Researcher: The target is a NIPSNAP domain-containing protein from Actinomycetes: MHVRVTRYRLLPGTTEKAMALVKEHWIPMIRDAEGFRGFELMVSETDELIGILRFQTGDQGLAALEQSREWVFHHFGDLLAQPSEVLMGTIELEAWPTKGPTGS

The starting minibinder is: SVEELRRIWERFVLTLPEEHQGRLRRLFEFMVENARDLDAKMREFLRAAEGLTPQELANLESQFRFVAHALDREANQ

Computed backbone of the complex, before any changes:
């Protein structure tokens, strides 16, 4: 599984607008893309947005992001105080809760 | 201002291998000269981005979008 972590630093007072744009416009564009495995958006304690985007492969993620490129440029760019930072990698280890003794 | 944007861009350029730095400095100056022409800036970006790793490309694209957007806003004032 390939993961892209993006750190957004927003202009003061724009967090709710940014989240609405992501929820109402960007997520619908990306969630039906081939290889989509999940997306999470975190608001940090310092009011930074951190997006965690999961695809089966890195190439599928790149193809899906190409579809939204112009929309992101025209609508999200006005909300940024600085360029975003990107980390990319592969998930090599996962651990999840186990079922209890009486689990089905 | 263009000078603030130049500092942001240079800080990023210095994080990349030296073999790419010259092309990226030229890309910035091209963007300043063509502030209102997004299509021209995009074409030059694609040329300058050759040979970068996927993560380097993602970060270059982020820098490009930020700077290009800011230059376009200033040129329209």
């Amino acid at each position: 599984m390939h993961v892209r972590v993006t750190r957004y630093r927003l202009l003061p007072g724009t967090t709710e607008k940014a989240m609405a744009l992501v929820k109402e416009h960007w997520i619908p564009m990306i969630r039906d893309a081939e290889g989509f495995r999940g997306f999470e958006l975190m608001v940090s304690e310092t009011d930074e947005l951190i997006g965690i985007l999961r695809f089966q492969t890195g190439d599928q993620g790149l193809a899906a992001l190409e579809q939204s490129r112009e929309w992101v440029f025209h609508h999200f760019g006005d909300l940024l105080a600085q360029p975003s930072e990107v980390l990319m990698g592969t998930i090599e280890l996962e651990a999840w809760p186990t079922k209890g003794p009486t689990g089905s | 201002s263009v000078e603030e944007l130049r500092r942001i861009w240079e800080r990023f350029v210095l994080t990349l291998p030296e073999e790419h730095q010259g092309r990226l400095r030229r890309l910035f100056e091209f963007m300043v000269e063509n502030a209102r022409d997004l299509d021209a800036k995009m074409r030059e970006f694609l040329r300058a981005a050759e040979g970068l790793t996927p993560q380097e490309l993602a970060n270059l694209e982020s820098q490009f979008r930020f700077v290009a957007h800011a230059l376009d806003r200033e040129a329209n004032q």

Modeller: All structures and mutation effects here are computed predictions, not measurements.

Researcher: Could F66Y weaken the interaction with the target?

Modeller: Unlikely; predicted binding stays similar. Either ring on binder helix 4 rests against the target's L80–P83 loop. Tyrosine adds a hydrogen bond to the target's A81 backbone without evident benefit, so F66 stays.

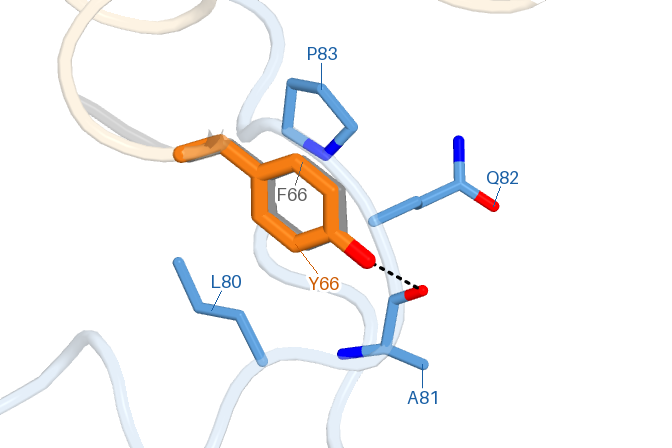
F66Y beside target L80–P83, with the old side chain gray, the new one orange and target residues blue. Throughout, dashed lines are the polar contacts of just the one model drawn; the text goes by what most predictions agree on, which may be fewer bonds.

Researcher: Will L38M let the binder engage the target more strongly?

Modeller: No, about as strongly in the predictions. Both hydrophobic side chains reach target F73 from helix 3, and the working design keeps leucine.

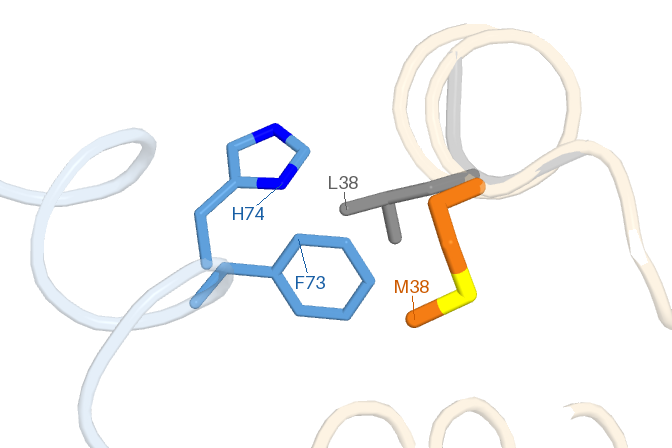
L38M near target F73 and H74, with the old binder laid onto the new pose.

Researcher: Does A58L make a better or a worse binder?

Modeller: A far worse one, as modelled. Alanine on helix 4 sits against target strand residue V86, whereas leucine meets target M88 instead. The snug spot over the strand probably lacks room for it.

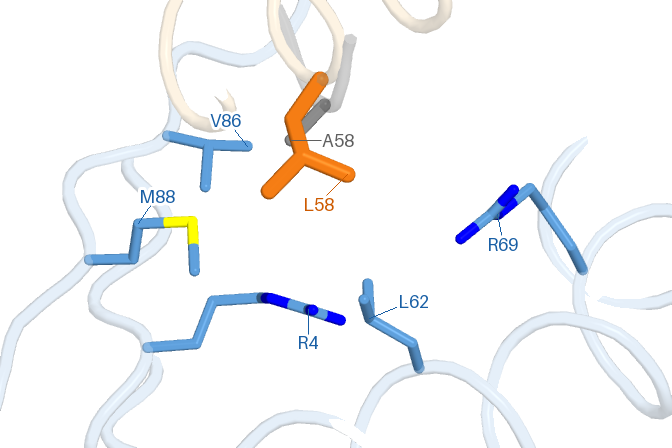
A58L among target R4, V86 and M88.

Researcher: Is N59F+S62Q+Q63I+F66Y worse at binding than the working design?

Modeller: Yes, it is predicted to be far worse, with no reliable placement on the target. Binder N59 and S62 originally hydrogen-bond to the backbone of target V86 and S84. Disrupting that may matter, since F66Y alone is tolerated.

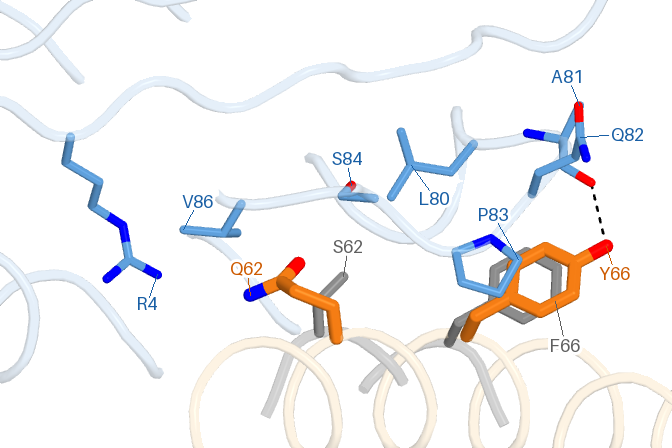
F66Y and S62Q with target L80–S84 and V86.

Researcher: Could L38F+Q55V+A68L weaken the interaction?

Modeller: Yes, predicted binding weakens. Binder position 38 loses target F73, and valine cannot reproduce glutamine's hydrogen bond to the target's M88 backbone. Binder P54 also leaves that methionine, so several losses could contribute.

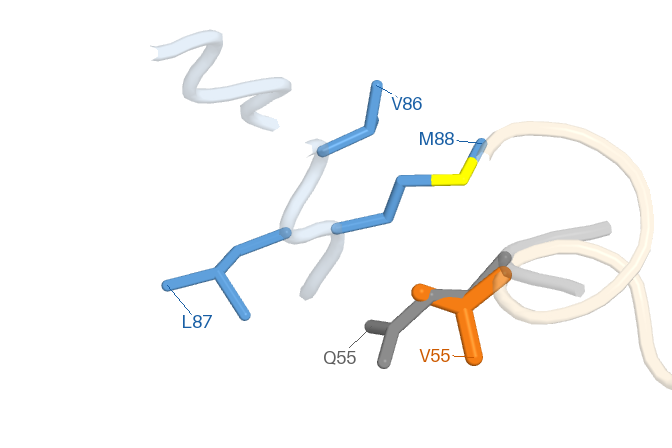
Q55V beside target V86, L87 and M88.

Researcher: Will A58P+R65Q+A68G+R73F give stronger engagement?

Modeller: No, much weaker engagement is expected, and the binding position becomes uncertain. Proline and glycine both tend to destabilize helices, so they may undermine helix 4, which supplies most of the interface.

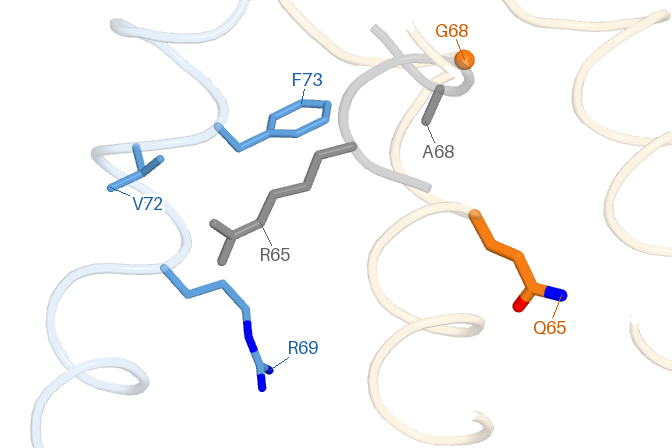
R65Q and A68G laid onto the earlier design's pose, near target R69, V72 and F73.

Researcher: Is the binder better or worse with Q55D+E61M+F66Y+A68F?

Modeller: Far worse in the predictions, with no trustworthy docking arrangement. Removing binder E61's salt bridge to target R69 is one plausible cause; shortening Q55, which bonds to the target's M88 backbone, is another.

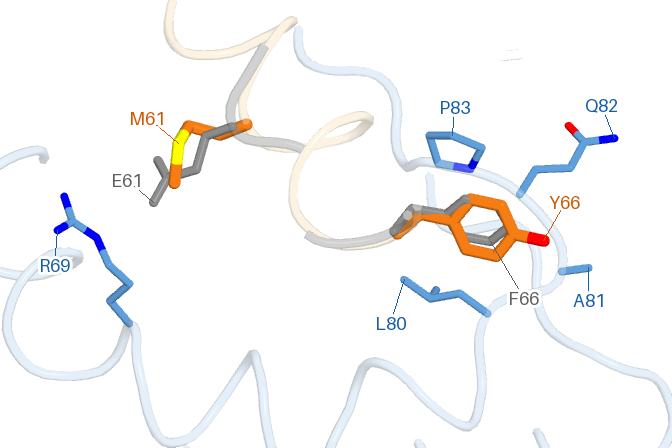
F66Y and E61M laid onto the earlier design's pose, near target R69 and L80–P83.

Researcher: Is the R65I mutant worse at binding than the working design?

Modeller: No, it is predicted to be far better, and becomes the working design. Arginine on helix 4 lies against target F73 but brings positive charge close to target R69. Isoleucine keeps the aromatic contact and presumably relieves the repulsion. Helix 3 also engages further: binder D39 hydrogen-bonds to target H74, and binder M42 meets target R69 and F73. Some contacts with target P83, L87 and M88 disappear.

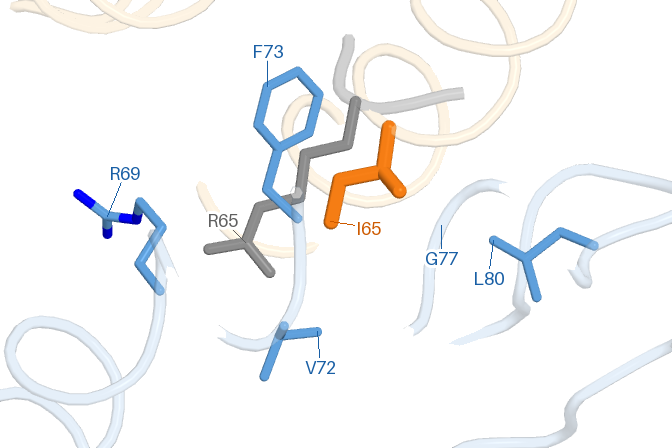
R65I among target R69, F73 and G77.

Researcher: Could D39F+Q55Y+E61Q+A68L weaken the interaction?

Modeller: Yes, modelled binding falls sharply. The binder loses its hydrogen bond to target H74, its salt bridge to target R69 and helix 3's packing against that arginine. These losses may outweigh removing binder D39's charge near target E70.

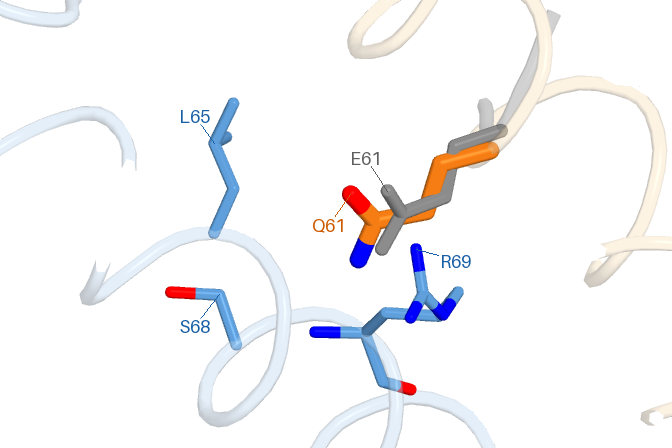
E61Q beside target L65, S68 and R69.

Researcher: Will E19K+M42F+Q63A let the binder hold on more strongly?

Modeller: Yes, stronger binding is predicted, and all three mutations carry forward. Binder F42 spans target R69, E70 and F73, perhaps covering that helix better than methionine. Binder A63 only grazes target P83, but binder I8 and F12 now reach it. Binder K19 makes no lasting contact. The individual contributions remain unresolved.

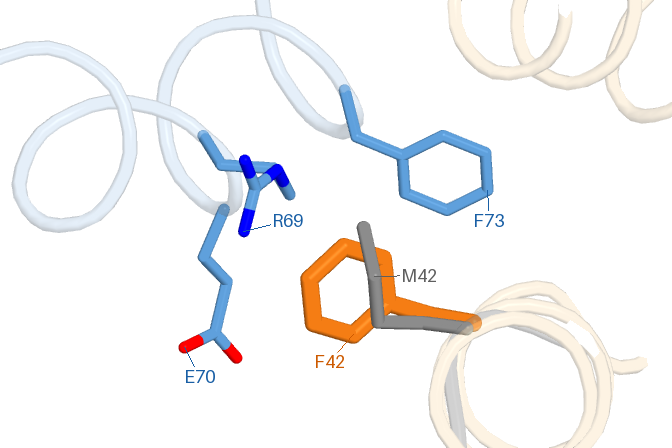
M42F against target R69, E70 and F73.

Researcher: Does F42V+S62T+F64N make a better or a worse binder?

Modeller: A far worse one, by prediction. Binder positions 42 and 64 both lose their rings and their contact with target F73. New polar contacts, including binder N64's hydrogen bond to target R69, apparently cannot compensate.

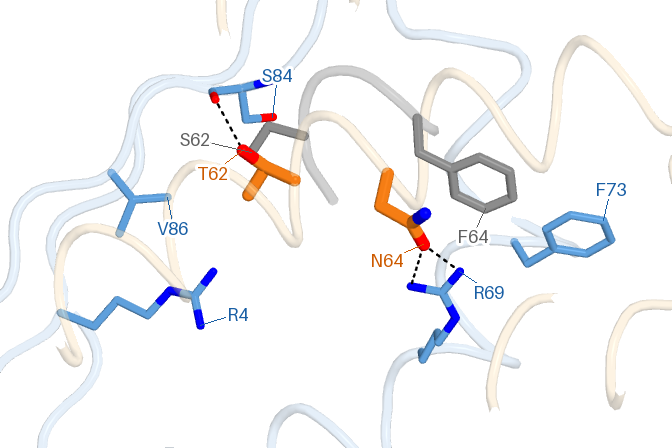
S62T and F64N with target R69, F73, S84 and V86.

Researcher: Is R47E worse at binding than the working design?

Modeller: No, their computed binding is comparable. This helix 3 position has no persistent target contact with either charge, and R47 stays.

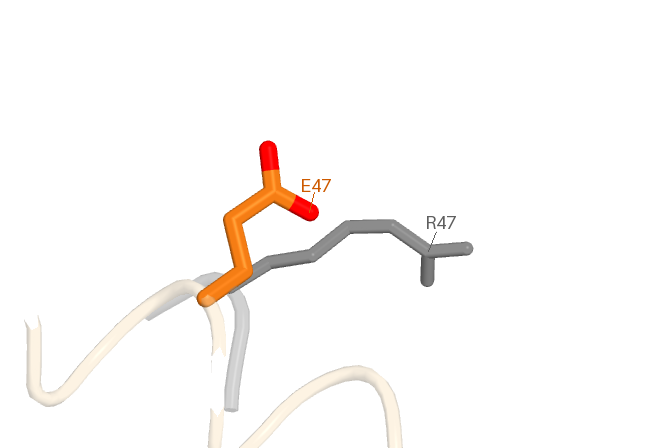
R47E, with no target residue near enough to draw.

Researcher: Could E61Q+I65L+F66L weaken the interaction?

Modeller: Yes, a large weakening is predicted. Binder Q61 hydrogen-bonds to target R69 but cannot form a salt bridge. Both leucines keep their predecessors' target neighbours, so the lost charge pairing or a subtler mismatch in shape may be responsible.

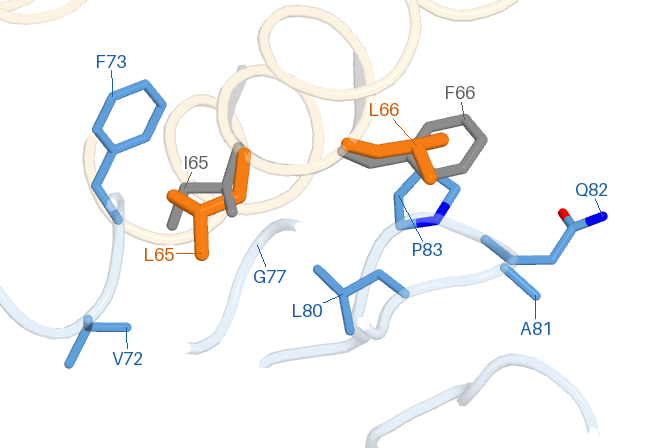
F66L and I65L near target F73, G77 and L80–P83.

Researcher: Will I8F+F12M+L46M+L57K strengthen engagement?

Modeller: No, it is expected to weaken. On helix 1, F8 still reaches target P83, but M12 does not, and binder S62 loses its packing against target S84. Binder K57 also brushes target R69, possibly adding repulsion.

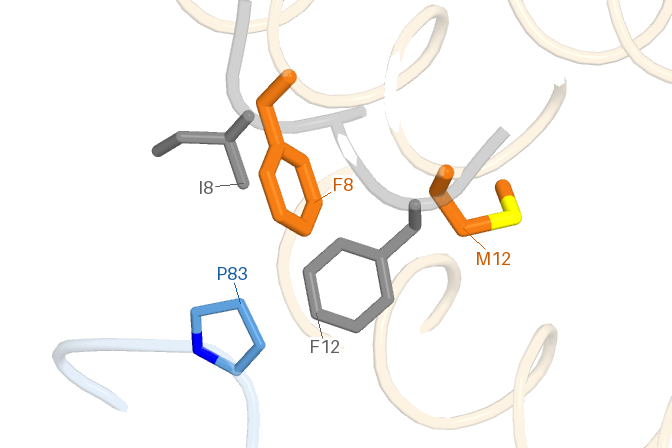
I8F and F12M near target P83.

Researcher: Is the binder better or worse with F12Y+F42V+F64W+A68P?

Modeller: Worse, as modelled. Binder V42 retains target F73 but gives up target R69 and E70, and the hydrogen bond to target H74 disappears. Proline may also strain helix 4.

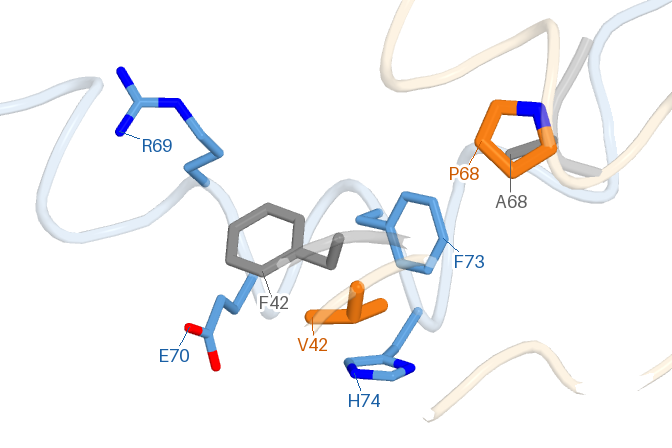
F42V and A68P with target R69, E70, F73 and H74.

Researcher: Does R7E bind worse than the working design?

Modeller: No, they are predicted to be comparable. Neither side chain on helix 1 consistently touches the target, and R7 stays.

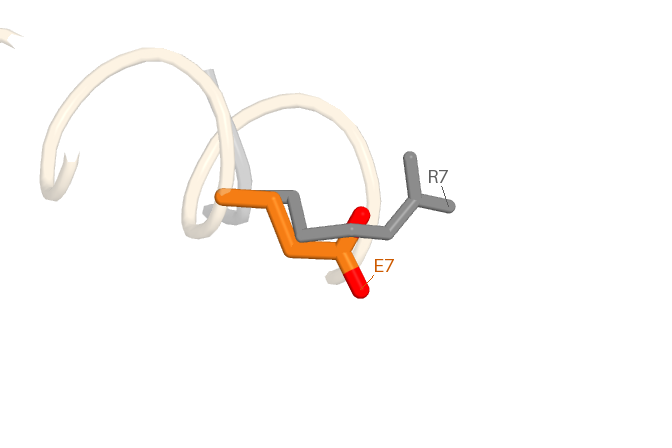
R7E, with no target residue close enough to show.

Researcher: Could F42Y+F64M+R73H weaken the interaction?

Modeller: Yes, greatly, according to the predictions. Binder H69 stops packing against target F73, and binder position 73 loses its glancing contacts. Yet binder Y42 and M64 keep their partners, and the tyrosine adds a hydrogen bond to the target's E70 backbone. The contacts hardly explain so large a drop.

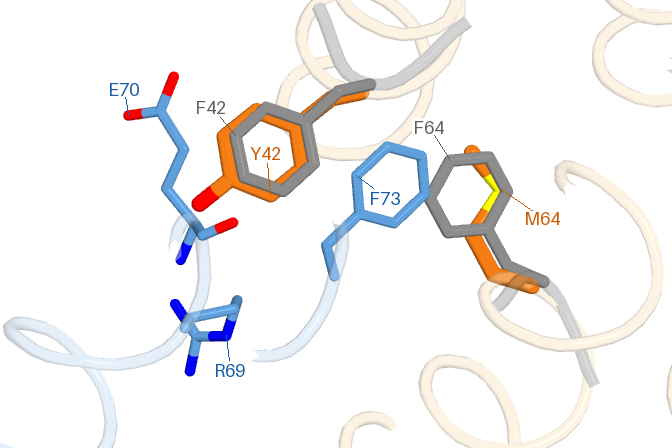
F42Y and F64M beside target R69, E70 and F73.

Researcher: Will E61S+F66W+H69K let the binder engage more strongly?

Modeller: No, far less strongly in the predictions. Binder K69 gains a salt bridge to target D78, and binder W66 bonds to the target's L80 backbone. However, the salt bridge to target R69 and hydrogen bond to target H74 vanish, which may cost more.

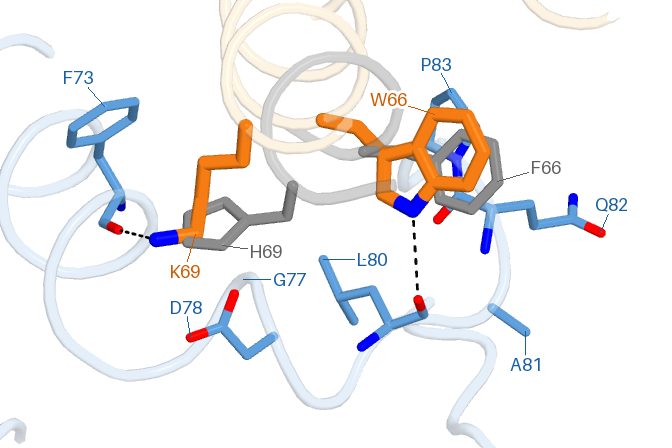
F66W and H69K near target F73, D78 and L80–P83.

Researcher: Is I8Q+G22E+K41L+D72H worse at binding than the working design?

Modeller: No, it is predicted to be better, and all four mutations are kept. Binder Q8 now only skims target P83, which binder F12 also leaves, while the other three mutated positions make no stable target contact. Elsewhere, binder F45 meets target R69 and binder Q55 hydrogen-bonds to the target's V86 backbone. The benefit may be indirect; these contacts don't identify its source.

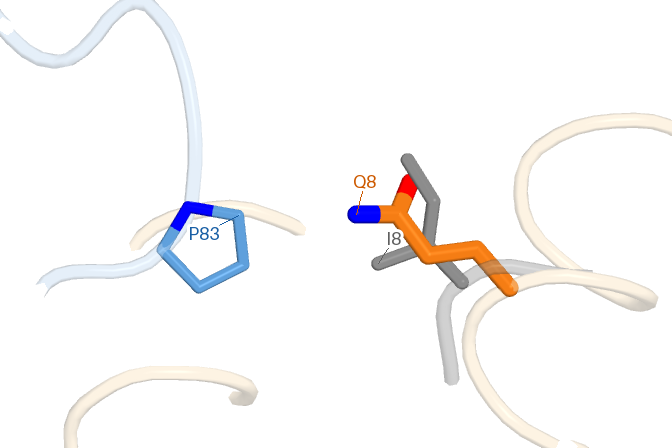
I8Q beside target P83.

Researcher: Which design is best overall?

Modeller: The one carrying I8Q+E19K+G22E+K41L+M42F+Q63A+R65I+D72H, which has a confidently modelled interface and far better predicted binding than the start: SVEELRRQWERFVLTLPEKHQERLRRLFEFMVENARDLDALFREFLRAAEGLTPQELANLESAFIFVAHALHREANQ

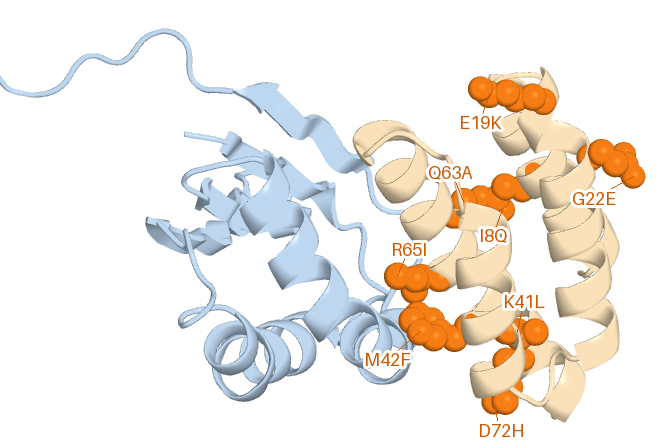
The final complex, with the target pale blue, the binder pale orange and side chains changed from the start as orange spheres.

Researcher: What does this target want from a binder?

Modeller: The predictions favor hydrophobic cover around target F73, supplied by binder L38, F42, F64, I65 and A68. The clearest lesson is to use a nonpolar side chain such as isoleucine at binder position 65, avoiding positive charge beside target R69. That arginine instead pairs with the binder's acidic E61 and rests against its F42 and F45 rings. Every mutant replacing E61 fares much worse, though always alongside other mutations.

Along helix 4, the favored design has small A58 against target V86, polar Q55 and S62 bonding to the target's backbone, aromatic F66 on the target's L80–P83 loop, and H69 bonding to the backbone of target F73. Binder D39 adds a hydrogen bond to target H74.

The predictions argue against bulk at binder position 58 and, less directly, against proline within helix 4 or losing the rings at 42 and 64. An extra hydrogen bond alone is no guarantee of better predicted binding.